# Reading the interface of a minibinder against an ArsR-type protein

The starting design is a 90-residue helical minibinder that lays its second and third helices against the target, an HTH arsR-type domain-containing protein.

Target sequence: MENKYQNNAKVFKALCDPNRLMIMEMLQSGERCACEILEDLQIGQSTLSHHMKILCDSGLVDSRREGKWMYYSINKEGCEAAKNLLDEITSQKESNNVGGQKCEC

Starting design: GVEELVREALRLLEEIEEKPPKIANYVNVQFQLFDMWEKAKNDPEERRRILRKGLRELEISARYMREDEDYTPELAELLRRLIEVLRRAQ

Here is the predicted structure of the unmutated complex.
């Protein structure tokens, strides 16, 4: 990860997929195992694994392995950081020097 | 035999799992399939179906893994060996 823009972009890329948004919604009610998620999504097991890697890399989701099973949960700190990031990058900054520059064409 | 190949595949999977925890996301389905394979010991047709599914799923995961930032030459070699073992077990 070379810079903050690349790291920050991972958060938005992680949410830029309908299946991953549905996964996030499913996790709102608590930790889920991969099999529970698969029942609702109508996708292949390896495709789910790919989505979960992306969500975990973004910091939005935690994973743990117990025996042969993967379990996933919302990372509360990661999600709070993502909300703060969005607020920060969409904030309008006040400018003391408005207008006045002329286009030199 | 096939059982020896499956045991070798499990050893390779355990080695892959020792990599950073997020890589485990790609291969967790294989652990589930081998558990199903063990439980199907009295059903050879089901065991063959499980091994075919395992190879197919692993090949799909491998395509995703090759584009992942965490993909290393060491992981690539382990994955290549695992695919080879599963192909021989067919």

Binder helix 2 spans target Gln45, Ser49, His50 and Lys53 and reaches the strands carrying Arg65, Trp69 and Met70. Helix 3 meets target Ser46 and His50, while binder loops form salt bridges with target Lys10, Lys53 and Asp57.

All structures and outcomes here are model predictions, untested by experiment. Each trial mutates the parent sequence, meaning the best design so far.

## Trial 1

Problem: Should you prioritize K22R+E57T when choosing binders to make?

Solution: No, predicted binding falls. In the parent sequence, loop residue Lys22 pairs with target Asp57, and Glu57 on helix 3 hydrogen-bonds to target Ser46. The variant cannot be placed reliably, and neither mutation can be blamed alone.

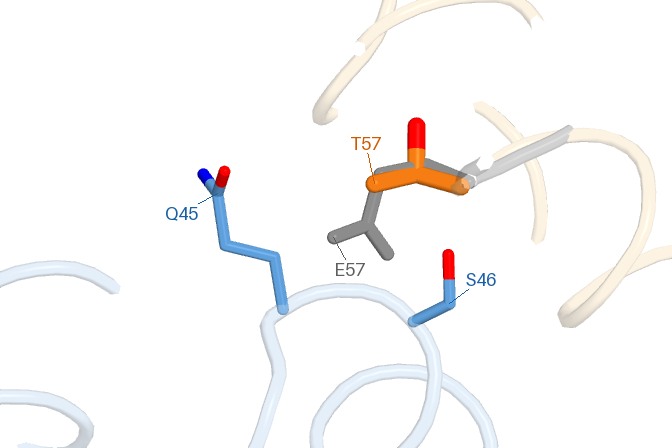
E57T laid onto the earlier design's pose near target Gln45 and Ser46, with the old side chain gray, the new one orange and target residues blue. Here and below, any dashes link polar atoms that lie close in one sampled model; the text follows the consensus of the predictions, so the two can differ.

## Trial 2

Problem: Does F31Y+Y64F reduce affinity?

Solution: Yes, it is predicted to. Binder Phe31 on helix 2 rests against target Arg65 and Lys68, and binder Tyr64 on helix 3 against target His50. One ring gains a hydroxyl and the other loses one, but the resulting pose is too uncertain to show which matters.

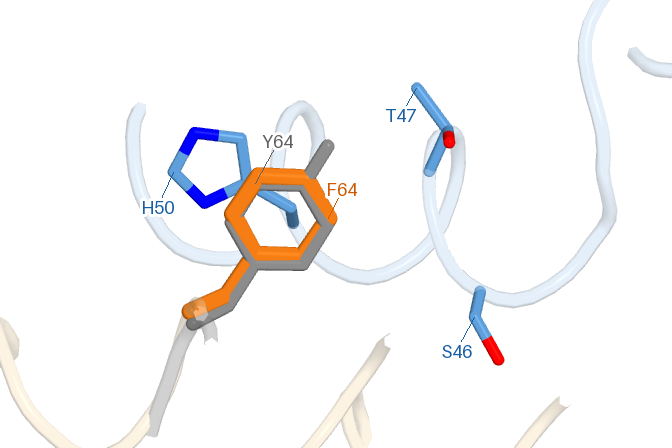
Y64F beside target Ser46, Thr47 and His50.

## Trial 3

Problem: Does the E57Q variant bind less well than the parent sequence?

Solution: Yes, less well in the model. Glutamine keeps the size of binder Glu57 but drops its charge, and no dependable pose emerges. This suggests that the site around target Ser46 prefers a carboxylate.

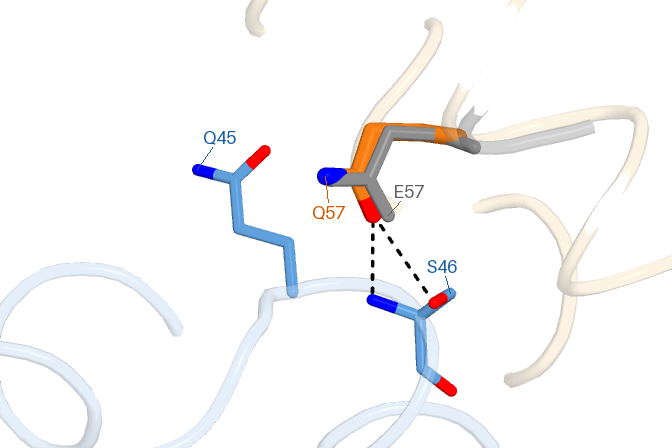
E57Q beside target Gln45 and Ser46.

## Trial 4

Problem: How would you tag P20F+K22R: better, worse or tie?

Solution: Better, by a large predicted margin, and this becomes the parent sequence. Binder loop position 20 makes no lasting target contact before or after, and Arg22 keeps the salt bridge to target Asp57 while giving up lysine's packing.

Nearby, binder Ile23 now meets target Lys53, and binder Asn25 and Tyr26 gain contacts with target Ser49, although Asn25 releases target Tyr72 and binder Phe31 leaves target Lys68. The loop may settle differently, but neither mutation can take sole credit.

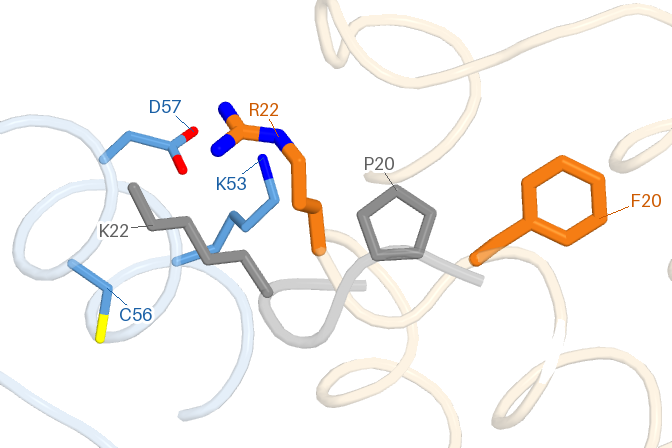
P20F+K22R with target Lys53, Cys56 and Asp57.

## Trial 5

Problem: What does Y64N do to affinity?

Solution: It lowers predicted affinity. Binder Tyr64 now lies against target Thr47 and His50 and hydrogen-bonds to Thr47. Asparagine retains only the His50 contact, probably because it is too short to span both.

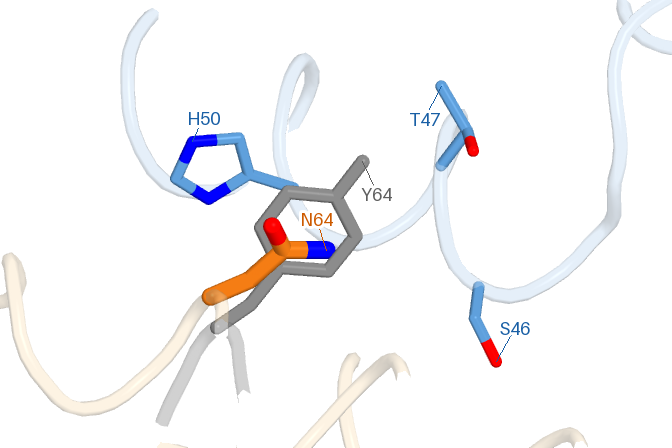
Y64N beside target Ser46, Thr47 and His50.

## Trial 6

Problem: Does Y26A+Y64L deserve priority for making?

Solution: No, computed binding falls. Binder Tyr26 on helix 2 covers target Ser49, His50 and Lys53 and hydrogen-bonds to His50, whereas alanine only grazes Ser49. Binder Leu64 keeps target His50 but loses Thr47. Either missing ring could contribute.

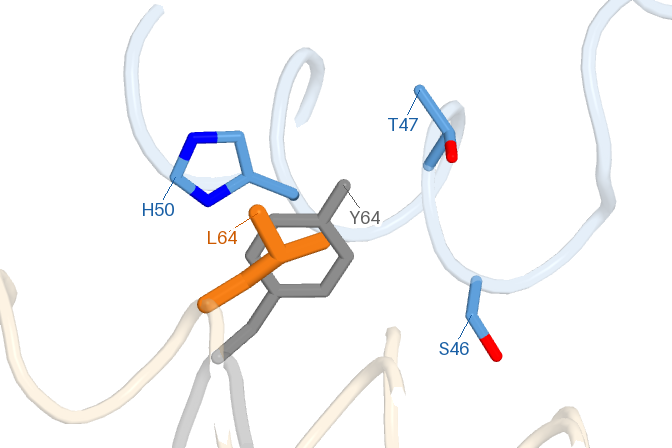
Y64L beside target Ser46, Thr47 and His50.

## Trial 7

Problem: Does E57V reduce affinity?

Solution: Yes, modelled affinity drops. Valine keeps the binder's backbone hydrogen bond to target Ser46 but cannot make glutamate's side-chain bonds, a plausible cause. The bond from binder Lys53 to target Gln45 also disappears.

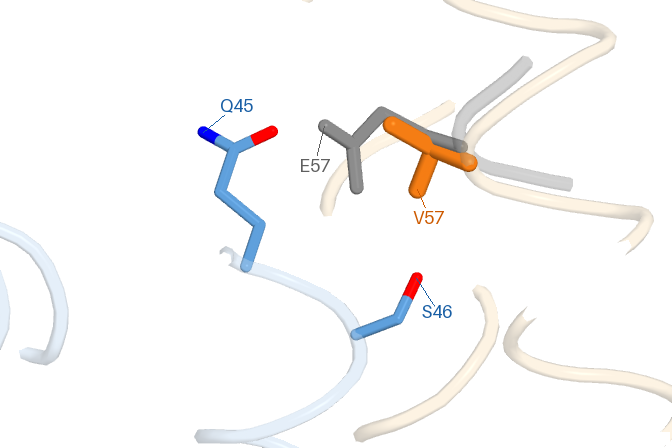
E57V beside target Gln45 and Ser46.

## Trial 8

Problem: Does the E57Y variant bind less well than the parent sequence?

Solution: Yes, it is expected to. Tyrosine adds packing against target Gln45 but loses the side-chain bonds to target Ser46, and binder Lys53 again lets go of Gln45. Bulk seems a poor substitute for the carboxylate.

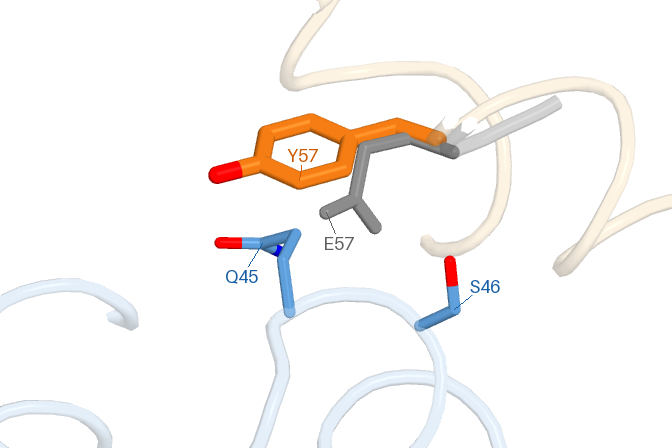
E57Y beside target Gln45 and Ser46.

## Trial 9

Problem: Is N28H better, worse or a tie?

Solution: Better in the prediction, so it joins the parent sequence. Binder Asn28 on helix 2 hydrogen-bonds to target Arg65 and touches Met70. Histidine nestles against target Arg65, Lys68, Trp69 and Met70 and bonds to the Gly67 backbone. Its flat, polar ring appears to fill this strand-and-loop surface while still offering a hydrogen bond.

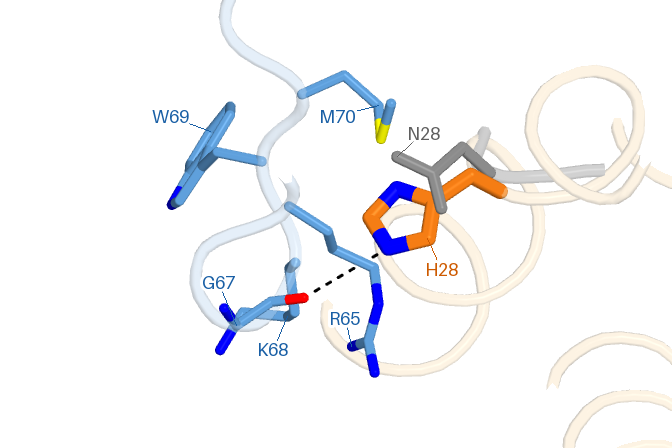
N28H among target Arg65, Gly67, Lys68, Trp69 and Met70.

## Trial 10

Problem: What does R22W+Y26S do to affinity?

Solution: It lowers predicted affinity sharply. Binder Arg22 only brushes target Lys53 at this stage, whereas binder Tyr26 engages target Ser49, His50 and Lys53. Losing that ring is a tempting explanation, but the mutations come together and yield no trustworthy pose.

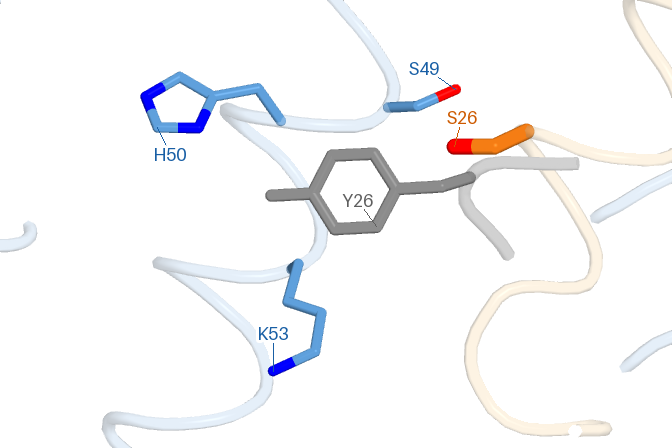
Y26S beside target Ser49, His50 and Lys53.

## Trial 11

Problem: Should you prioritize E57L?

Solution: No, predicted binding falls steeply. Like valine, leucine leaves binder position 57 with only its backbone bond to target Ser46. A hydrocarbon side chain seems ill suited to this polar spot, though the contacts do not explain the size of the drop.

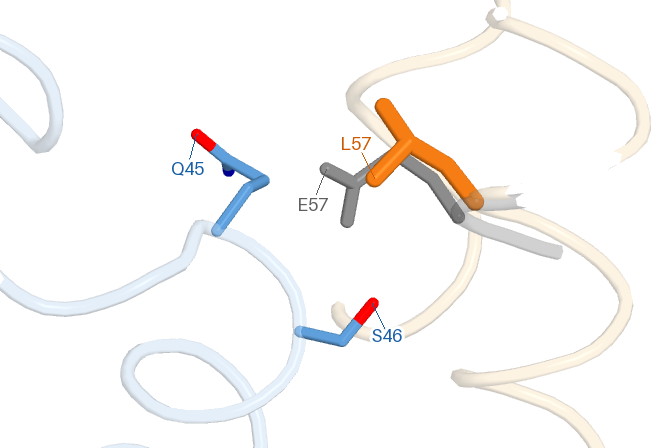
E57L beside target Gln45 and Ser46.

## Trial 12

Problem: Does N25L reduce affinity?

Solution: No, computed affinity stays about the same, and the parent sequence keeps Asn25. This helix 2 residue hydrogen-bonds to the backbone of target Ser49. Leucine instead bonds through its own backbone and leans on target Ser49 and Lys53, apparently an even trade.

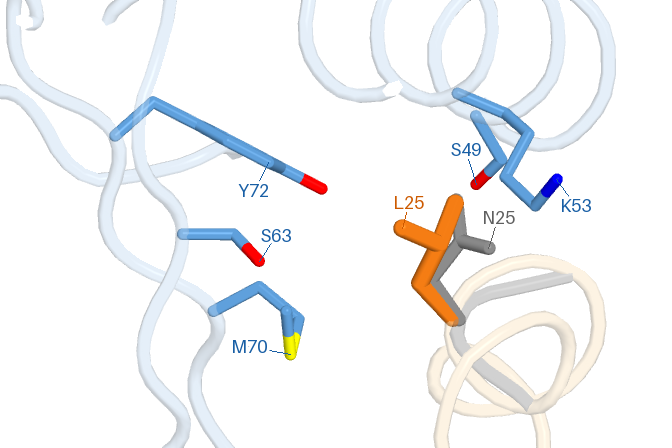
N25L with target Ser49, Lys53, Ser63, Met70 and Tyr72.

## Trial 13

Problem: Does the E57D+D70L variant bind less well than the parent sequence?

Solution: Yes, far less well in the model. Aspartate shortens the binder side chain that reaches target Ser46, while leucine removes the loop charge that pairs binder Asp70 with target Lys53. Either could hurt, and the variant's placement is too uncertain to say more.

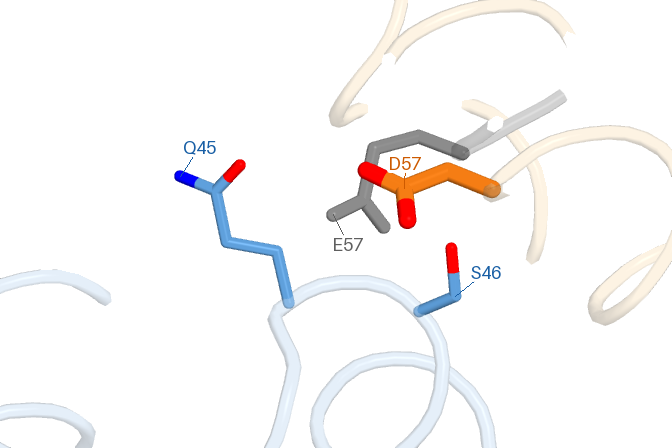
E57D beside target Gln45 and Ser46.

## Trial 14

Problem: Which tag fits D68G: better, worse or tie?

Solution: Worse, by prediction. Binder loop residue Asp68 touches target Lys53 and forms a salt bridge with it, while glycine holds no stable contact. That pairing seems worth having despite the like charge of target Asp57 nearby. Glycine may also loosen the loop.

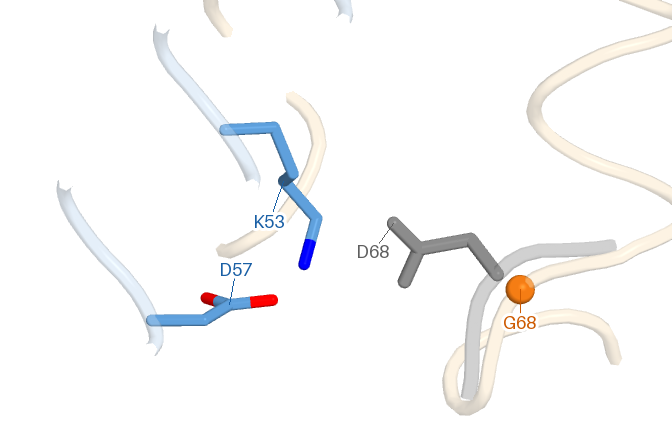
D68G near target Lys53 and Asp57.

## Trial 15

Problem: What does F31L+D35E do to affinity?

Solution: Nothing meaningful; predicted affinity holds steady, and neither mutation is kept. On binder helix 2, Phe31 skims target Lys68, whereas Leu31 skims target Arg65. Binder Glu35 still touches Lys68 but lacks Asp35's salt bridge. This part of the interface appears fairly tolerant.

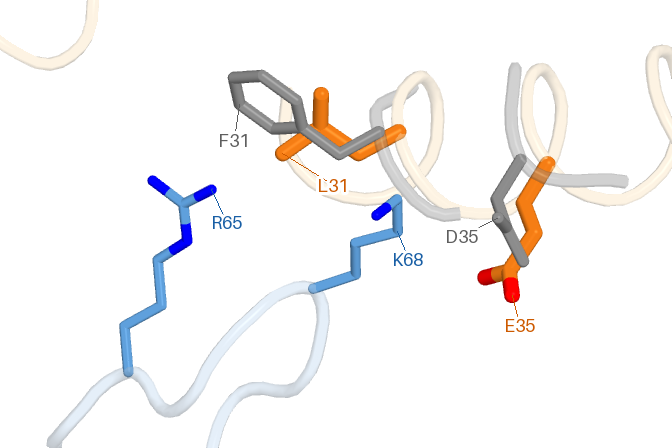
F31L+D35E beside target Arg65 and Lys68.

## Trial 16

Problem: Should K53G+Y64F be a priority to make?

Solution: No, expected binding falls. Glycine removes the hydrogen bond from binder Lys53 to target Gln45 and may destabilize helix 3. Binder Phe64 preserves the packing against target Thr47 and His50, but without a separate test its missing hydroxyl cannot be cleared.

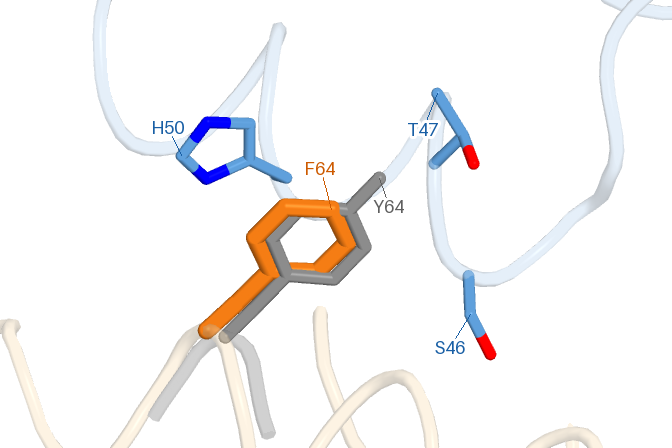
Y64F beside target Ser46, Thr47 and His50.

## Trial 17

Problem: Does I60R reduce affinity?

Solution: No, it raises predicted affinity and is carried forward. Binder Ile60 on helix 3 sits against target Ser46, which arginine hardly touches. Binder Phe31 regains its packing against target Lys68, yet binder Glu57 and Ser61 lose hydrogen bonds to Ser46. These contacts do not explain the gain.

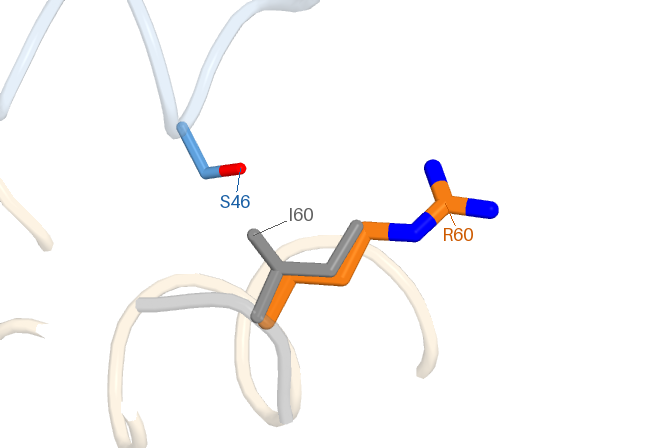
I60R beside target Ser46.

## The resulting design

The best design carries P20F+K22R+N28H+I60R. It is predicted to bind far better than the start, with a confidently modelled interface.

Final sequence: GVEELVREALRLLEEIEEKFPRIANYVHVQFQLFDMWEKAKNDPEERRRILRKGLRELERSARYMREDEDYTPELAELLRRLIEVLRRAQ

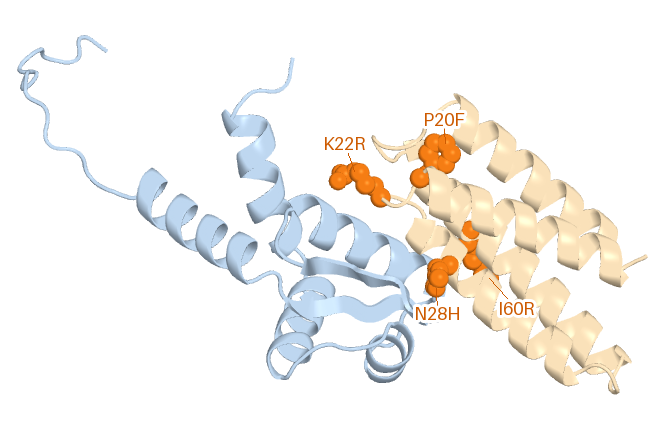
The whole final complex, with the target pale blue, the binder pale orange and side chains that differ from the start as orange spheres.

## What this target wants

The predictions favor polar aromatic rings at the heart of the interface. Binder Tyr26 and Tyr64 cover the target helix around His50, and binder His28 fits against target Arg65 and the stretch from Gly67 to Met70. Around them, the favored design pairs opposite charges: binder Asp68 and Asp70 with target Lys53, binder Glu17 with target Arg65, and binder Arg22 with target Asp57.

The models also prefer binder Phe20 and Arg22 as a pair, and Arg60, for reasons the contacts leave unclear. Binder positions 25, 31 and 35 allow some variation without predicted gain.

The predictions argue against shrinking the binder's Tyr26 or Tyr64, removing the acids that face target Lys53, or replacing binder Glu57. Every variant lacking that glutamate fares worse, although all precede I60R, after which its bonds to target Ser46 fade.